# Mutating a minibinder against a Dabb family protein

A lone phenylalanine stands out among the many charged side chains of this largely helical site on a Dabb family protein from Actinomycetes. The binder is a helical minibinder of 83 residues. All structures and binding outcomes here are computed, not measured.

Target sequence: MFHHIMRFSLQDGLTVAERDEVCRQIRSLVDLPMVISSSVCQDLGNPANGFSHTAIVLFEGSADYLSYLTDPDHAVIIDFVIPRWKKAMFCDASDEFDPTLYDRIRKTISEMASTPKIIEHIAAITA

Starting binder sequence: SEEELREEVRELFFRGRQAAIALFDMAAKMPDEEAEEVYDLVHEFLEEYRRARKAGDLERQLRLIREFLARAEEIIEEEARRS

This is the structural model for those sequences.
């Protein structure tokens, strides 16, 4: 079981339609063949951390997650979602306890079909 | 051949992704009701495309992408004339 957990807040000035569409796009990840479930909920952590939402995408294993990172349908969703995030924190967890997994994830992220603008924004919004 | 169809799907989907980005950028400047229609169009395409992927139906994948591209071009051109 691989848990892809994202805590985030939204950019100031988004319309109601944009805010709703961000959540809808994240939930639609469940339609991808390697995804077990995708949820977006209110973040109930310490308010001082500045997050408003928590998304959890669930995979059977890390191989499914690595396949997801480079999936073209995922890339379409990222093109909409990431620019609309203001702050984000990624917390990934695996029950495999594979000591090589972290480096393999970082390598696969570098291979994602993301534009330079998306890559820059991910770096800017993550702690 | 199946391999030729897979390559064609890959090439057309890349163009579909670019069209979806253009539609997203355009919708951000519309009133909410119009923006929702554009978002629904993209979602409907992606949903149907994913079903075709799951079914292994390469010809349907091509048809869906071509239909989406044609509709996206119409919307983008229509919106450009409003400026």
């Amino acid at each position: 079981m691989f848990h892809h957990i994202m805590r985030f807040s939204l950019q100031d000035g988004l319309t109601v339609a944009e805010r709703d569409e961000v959540c809808r796009q994240i939930r639609s990840l469940v339609d991808l063949p390697m995804v077990i479930s995708s949820s977006v909920c209110q973040d109930l952590g310490n308010p001082a951390n500045g997050f408003s939402h928590t998304a959890i995408v669930l995979f059977e294993g890390s191989a499914d997650y690595l396949s997801y990172l480079t999936d073209p349908d995922h890339a379409v969703i990222i093109d909409f979602v990431i620019p609309r995030w203001k702050k984000a924190m990624f917390c990934d967890a695996s029950d495999e306890f594979d000591p090589t997994l972290y480096d393999r994830i970082r390598k696969t992220i570098s291979e994602m079909a993301s534009t330079p603008k998306i890559i820059e924004h991910i770096a800017a919004i993550t702690a | 051949s199946e391999e030729e169809l897979r390559e064609e799907v890959r090439e057309l989907f890349f163009r579909g992704r670019q069209a979806a980005i253009a539609l997203f950028d355009m919708a951000a400047k519309m009133p909410d009701e119009e923006a929702e229609e554009v978002y629904d169009l993209v979602h409907e395409f992606l949903e149907e495309y994913r079903r075709a992927r799951k079914a292994g139906d390469l010809e349907r994948q091509l048809r869906l992408i071509r239909e989406f591209l044609a509709r996206a071009e119409e919307i983008i051109e229509e919106e450009a004339r409003r400026s």

In the starting model, binder helix 1 lies against target Val76, Asp79 and that phenylalanine, Phe80. Helix 2 stretches from target Ala17 past Arg24 to Asp73. Each mutant is built on the running best, initially the starting design, and compared with it.

## Y39L

Is it correct to say that the Y39L mutant outperforms the running best in predicted binding?

Prediction: No, it underperforms. Binder Tyr39, on helix 2, rests against target Ala17, Glu21 and Phe80. With leucine, no reliable pose emerges, suggesting that the smaller side chain is a poor substitute for the broad ring.

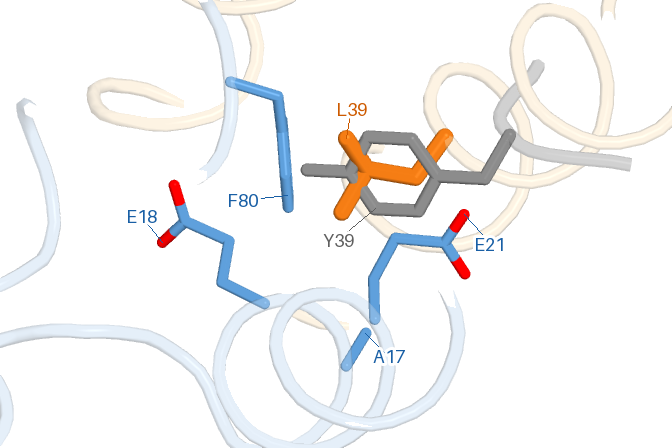
Y39L, with the old side chain in gray, the new one in orange, and target Ala17, Glu18, Glu21 and Phe80 in blue. Dashes in these pictures mark polar contacts in a single prediction; the text follows the consensus of the predictions, so the two can differ.

## K54Q

Could K54Q give the binder a tighter hold on the target?

Prediction: No, a far looser hold is expected. Binder Lys54, on helix 2, has no lasting target contact, yet the glutamine mutant cannot be placed with confidence. The contacts do not explain this.

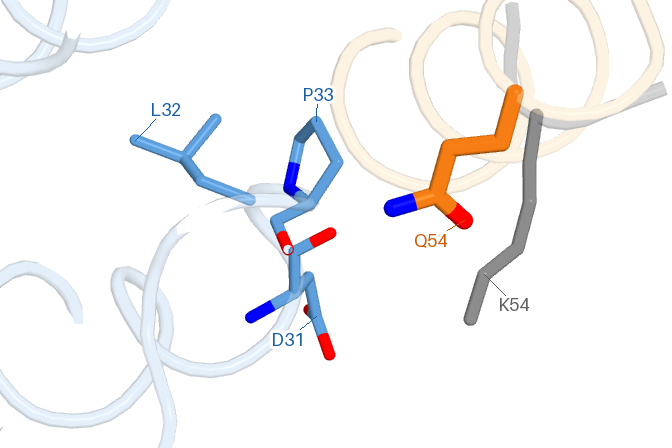
The K54Q mutant laid onto the earlier design's pose, near target Asp31, Leu32 and Pro33.

## A28G

How would A28G change the interaction with the target?

Prediction: It would greatly strengthen the modelled interaction. Binder Ala28, on helix 1, grazes target Glu18 and Arg84, while glycine grazes only Glu18. Removing the methyl group may let the helix settle differently, though such faint contacts explain little. A28G is carried forward.

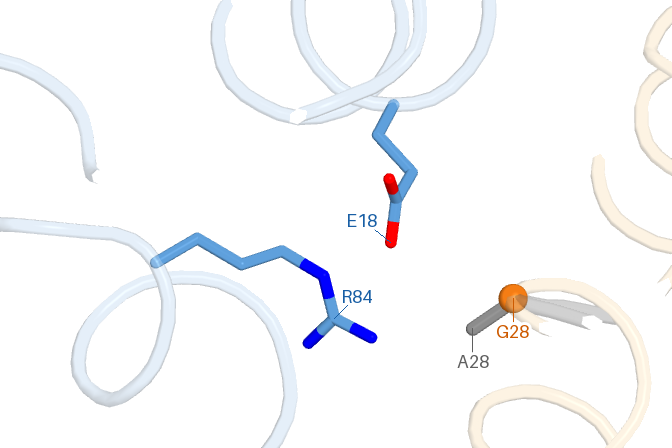
A28G beside target Glu18 and Arg84.

## R50H

What change in predicted affinity results from R50H?

Prediction: Computed affinity falls steeply. Binder Arg50, on helix 2, hydrogen-bonds to target Ser28, leans on Asp31 and Leu32, and forms a salt bridge with Asp73. Histidine yields no dependable pose, probably because it is too short and too rarely charged to replace those links.

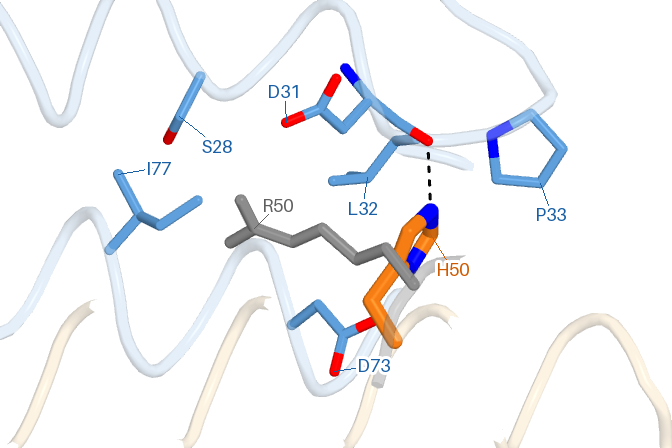
R50H among target Ser28, Asp31, Leu32 and Asp73.

## A20E

With A20E, does the binder become less sticky toward the target?

Prediction: Yes, it is predicted to be much less sticky. Binder Ala20, on helix 1, just brushes target Val76, and glutamate leaves the pose uncertain. A longer, charged side chain likely fits badly beside this hydrophobic residue.

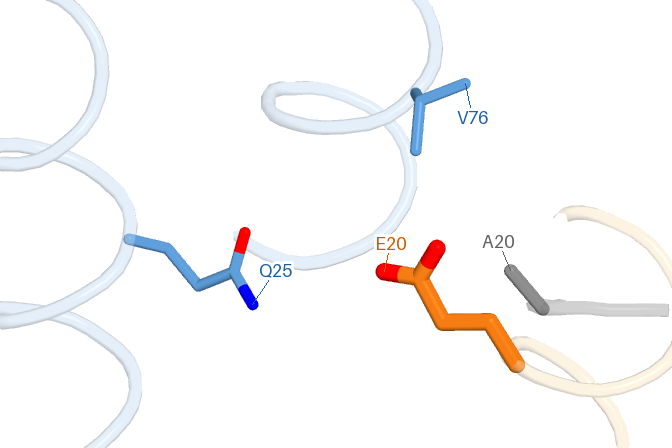
A20E near target Gln25 and Val76.

## H43F

Is H43F something I'd regret ordering, binding-wise?

Prediction: Probably; computed binding gets much worse. Binder His43, on helix 2, lies against target Arg24, whereas phenylalanine meets Glu21, Gln25 and Phe80. Among other shifts, binder Asp25 gains a salt bridge to target Lys117, but binder Asp40 loses its bridge to target Arg24 and binder Asp32 leaves target Ala17. The losses may outweigh the gains.

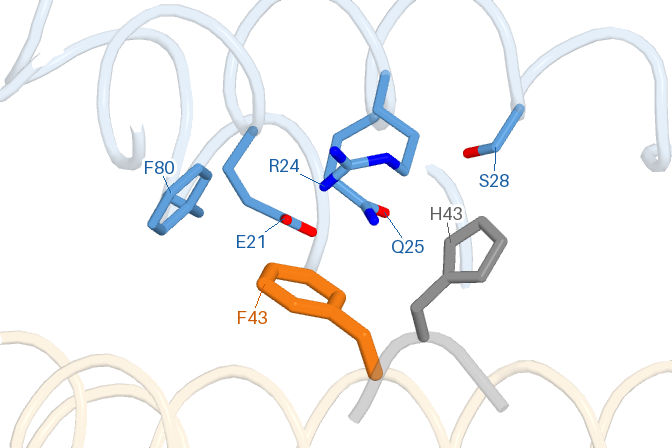
H43F with target Glu21, Arg24, Gln25 and Phe80.

## D40V

Is the D40V mutant expected to outperform the running best in binding?

Prediction: No, it underperforms badly in the model. Binder Asp40, on helix 2, forms a salt bridge with target Arg24. Valine gives no convincing pose, plausibly because it offers that positive charge only a nonpolar neighbour.

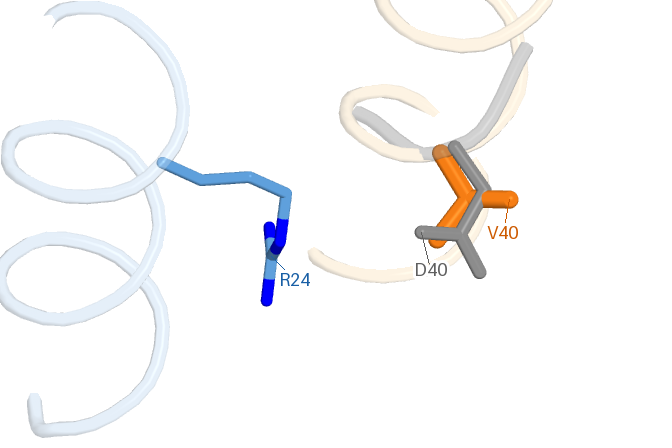
D40V opposite target Arg24.

## R17E

Could R17E tighten the binder's hold on the target?

Prediction: No, the modelled hold is far looser. Binder Arg17, on helix 1, lies along target Ala75 and Val76, pairs with Asp79 and hydrogen-bonds to the Ala113 backbone. The mutant has no trustworthy pose. Reversing the charge likely turns attraction to target Asp79 into repulsion.

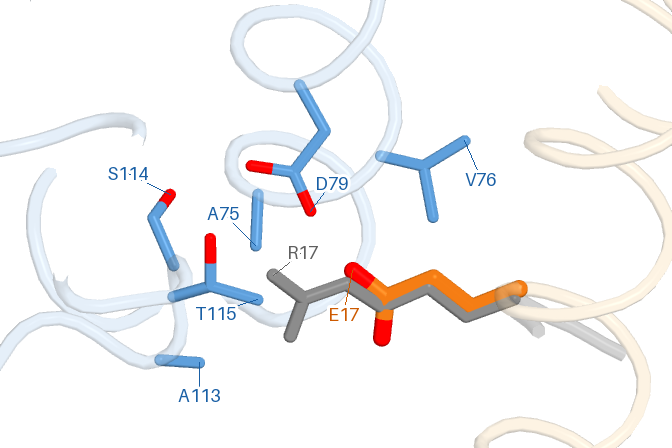
R17E with target Ala75, Val76, Asp79 and Ala113.

## K54Q

How would K54Q change the interaction with A28G in place?

Prediction: It would strengthen the computed interaction. Binder Lys54 has no steady partner, while glutamine lightly touches target Pro33. Binder Arg53 gains contact with target Pro72, and binder Phe13 and Tyr49 leave target Asp73. These shifts do not clearly explain the reversal from the starting design, but the effect evidently depends on background. K54Q joins A28G in the running best.

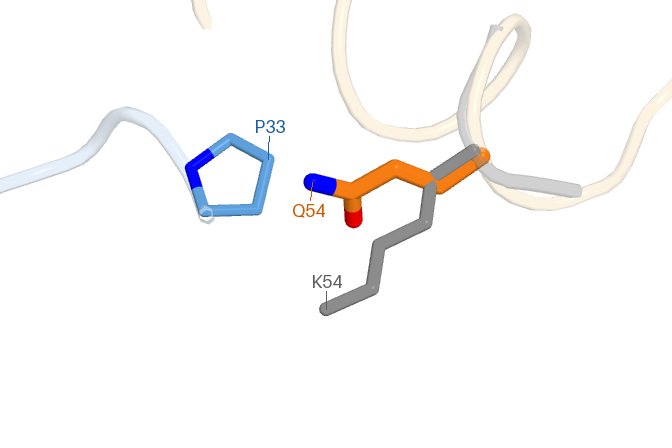
K54Q near target Pro33, with the old binder laid onto the new pose.

## H43F and L64I

What happens to predicted affinity with H43F and L64I together?

Prediction: Modelled affinity falls sharply. Binder His43 now hydrogen-bonds to target Glu21 and touches Arg24 and Gln25. Phenylalanine cannot make that bond and sits against target Arg24 and Ser28. Binder position 64, on helix 3, has no stable target contact with either side chain. This mutant alone cannot divide the blame.

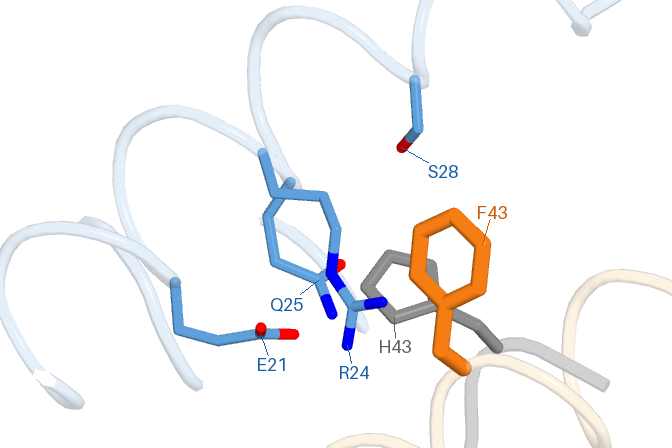
H43F beside target Glu21, Arg24, Gln25 and Ser28.

## H43F

With only H43F added to the running best, does the binder become less sticky?

Prediction: No, it is predicted to be about equally sticky. Binder Phe43 trades histidine's hydrogen bond for packing against target Glu21, Gln25 and Phe80. Binder Phe24 gains a backbone hydrogen bond with target Arg84, while binder Asp40 loses its bridge to target Arg24. These changes may cancel, and the mutation is not kept. The comparison implicates L64I in the previous drop, for reasons the contacts leave unclear.

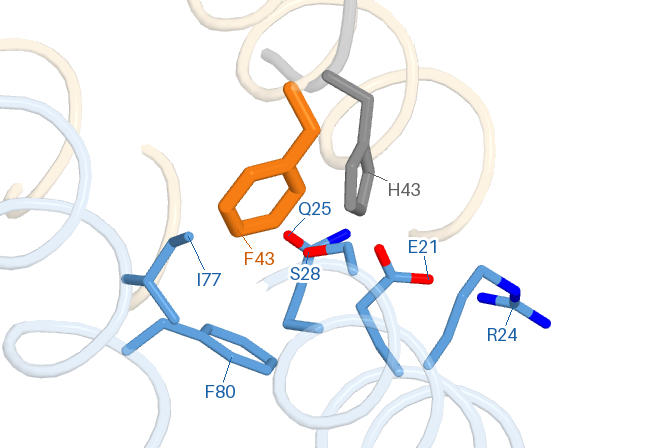
H43F among target Glu21, Arg24, Gln25, Ile77 and Phe80.

## R17M and D40L

Would I regret ordering R17M with D40L?

Prediction: Probably; predicted binding gets far worse. The two nonpolar replacements remove the binder's charged partners for target Asp79 and Arg24, and no credible pose remains. This agrees with earlier mutations at both positions, although their separate costs here are unknown.

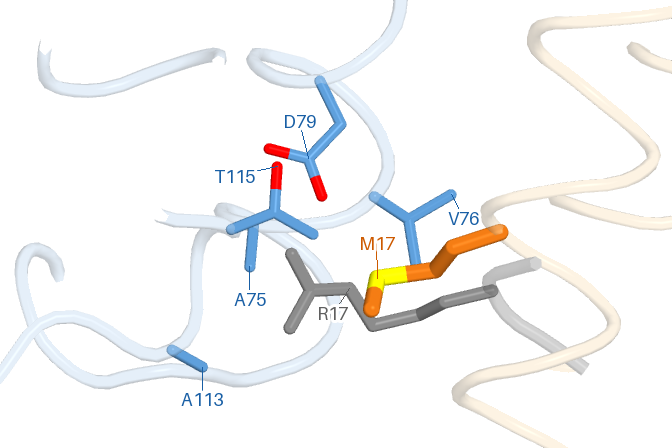
R17M with target Ala75, Val76, Asp79 and Ala113.

## E36R and H43F

Is it correct to say that E36R with H43F outperforms the running best in predicted binding?

Prediction: Yes, it outperforms it. Binder Glu36, on helix 2, only skims target Ala17, whereas arginine packs against it and forms a salt bridge with Asp20. Binder Phe43 gives up histidine's hydrogen bond and nestles among target Glu21, Gln25, Ile77 and Phe80, while binder Asp40 keeps its salt bridge.

Because H43F alone is about neutral on this background, E36R appears to make the difference, likely by putting a positive charge against an acidic patch. Whether it would help without H43F is untested. Both are carried forward.

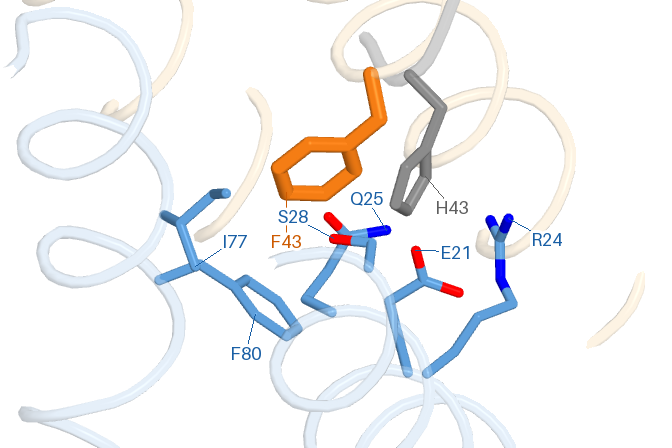
H43F with target Glu21, Gln25, Ile77 and Phe80.

## R17K and R50K

Could R17K with R50K give the binder a tighter hold?

Prediction: No, a much looser hold is predicted. Binder Lys17 keeps none of arginine's contacts with target Val76, Asp79 and Ala113. Binder Lys50 still touches target Asp73 but loses Asp31 and Leu32, and binder Arg53 loses its bridge to target Asp71. Charge alone seems insufficient: arginine's reach and flat guanidinium group may matter at one or both positions.

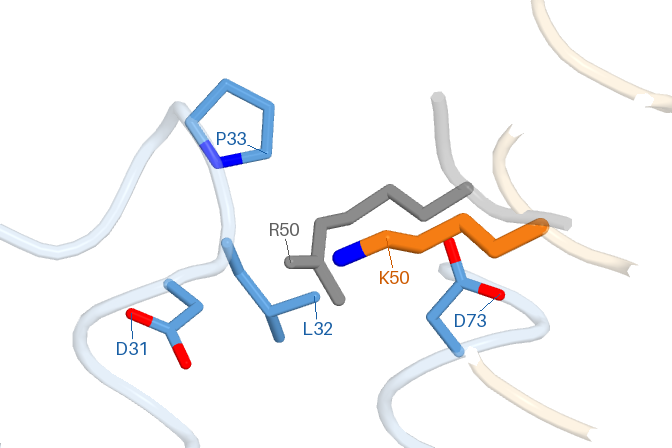
R50K near target Asp31, Leu32, Pro33 and Asp73.

## D32F and R53N

How would D32F with R53N change the interaction?

Prediction: They would greatly weaken the modelled interaction. On helix 2, binder Asp32 touches target Ala17, while binder Arg53 forms salt bridges with target Asp71 and Asp73 and rests on Pro72. The mutant cannot be reliably placed. Phenylalanine's bulk, asparagine's lack of charge or both could be responsible.

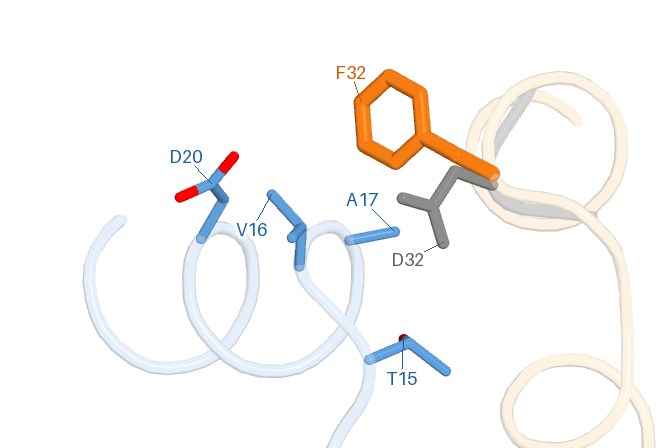
D32F laid onto the earlier design's pose, near target Thr15, Val16, Ala17 and Asp20.

## R50F and R53V

How does predicted affinity respond to R50F with R53V?

Prediction: Computed affinity falls a long way. Binder Phe50 touches target Pro33 and Asp73, giving up Asp31 and Leu32. Binder Val53 makes no lasting contact, so both salt bridges there disappear. Hydrophobic side chains appear ill suited to this cluster of target aspartates, though neither mutation is tested alone.

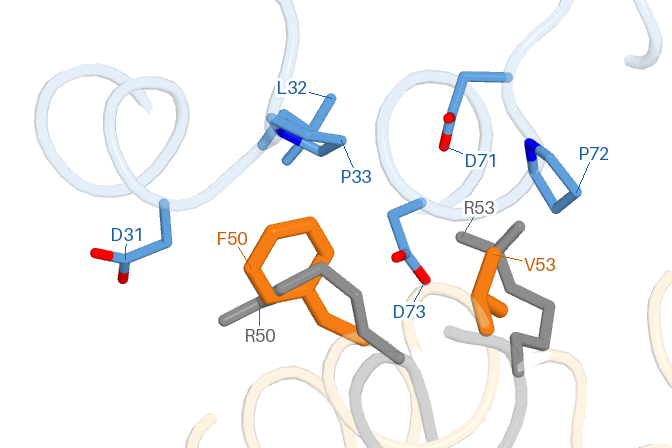
R50F and R53V with target Asp31, Pro33, Asp71 and Asp73.

## Y39F and R50K

With Y39F and R50K, does the binder become less sticky?

Prediction: Yes, it is expected to be less sticky. Binder Phe39 keeps tyrosine's contacts with target Ala17, Glu21 and Phe80 and adds Glu18. Binder Lys50 again retains only target Asp73. The contacts point toward the lysine, but a cost from losing tyrosine's hydroxyl cannot be excluded.

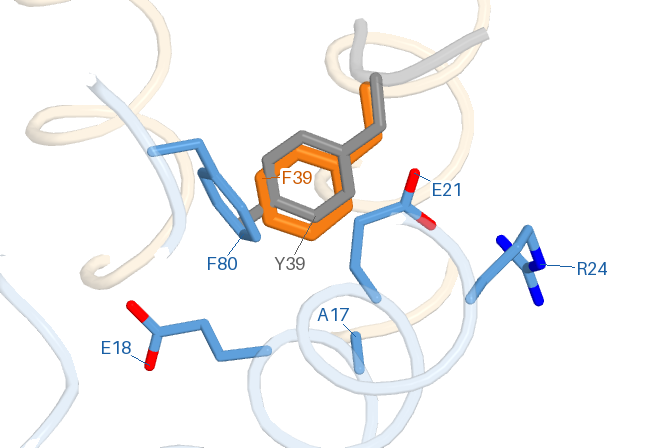
Y39F with target Ala17, Glu18, Glu21 and Phe80.

## Y39L

Is Y39L something I'd regret ordering on the current running best?

Prediction: Probably; modelled binding gets much worse. Binder Leu39 touches target Ala17, Glu21 and Phe80, as tyrosine does, but may fill the space less well. Binder Asp32 gains a hydrogen bond to the target Ala17 backbone, while binder Asp40 comes close to target Glu21, where the like charges could repel.

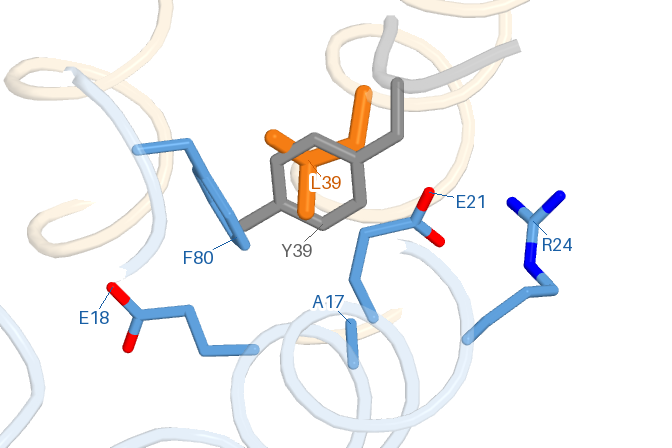
Y39L among target Ala17, Glu21, Arg24 and Phe80.

## What does this target want from a binder?

The overall best design carries A28G, E36R, H43F and K54Q. Its predicted binding is far better than the starting design's, and its interface is modelled with confidence.

Final binder sequence: SEEELREEVRELFFRGRQAAIALFDMAGKMPDEEAREVYDLVFEFLEEYRRARQAGDLERQLRLIREFLARAEEIIEEEARRS

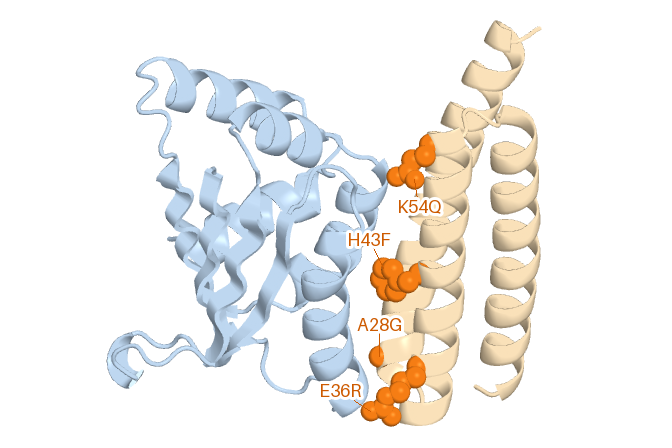
The whole final complex, with the target in pale blue, the binder in pale orange and the side chains that differ from the start as orange spheres.

The predictions favor an aromatic centre surrounded by complementary charges. Binder Phe24, Tyr39 and Phe43 gather around target Phe80, while binder Phe13 and Leu46 cover target Val76. Of these binder positions, only 39 and 43 are varied: tyrosine beats leucine at 39, and phenylalanine at 43 is part of a gain only alongside Arg36.

Around that centre, the models favor arginines facing the target's aspartates: binder Arg17 at Asp79, Arg36 at Asp20, Arg50 at Asp31 and Asp73, and Arg53 at Asp71 and Asp73. Binder Asp40 supplies an acidic partner for target Arg24. At the binder's margins, glycine is favored at 28, and glutamine at 54 once that glycine is present.

The predictions argue against shortening, neutralizing or reversing the interface arginines, making binder position 40 nonpolar, or placing glutamate at binder position 20. They also favor rechecking a mutation when the background changes, since its computed effect can reverse.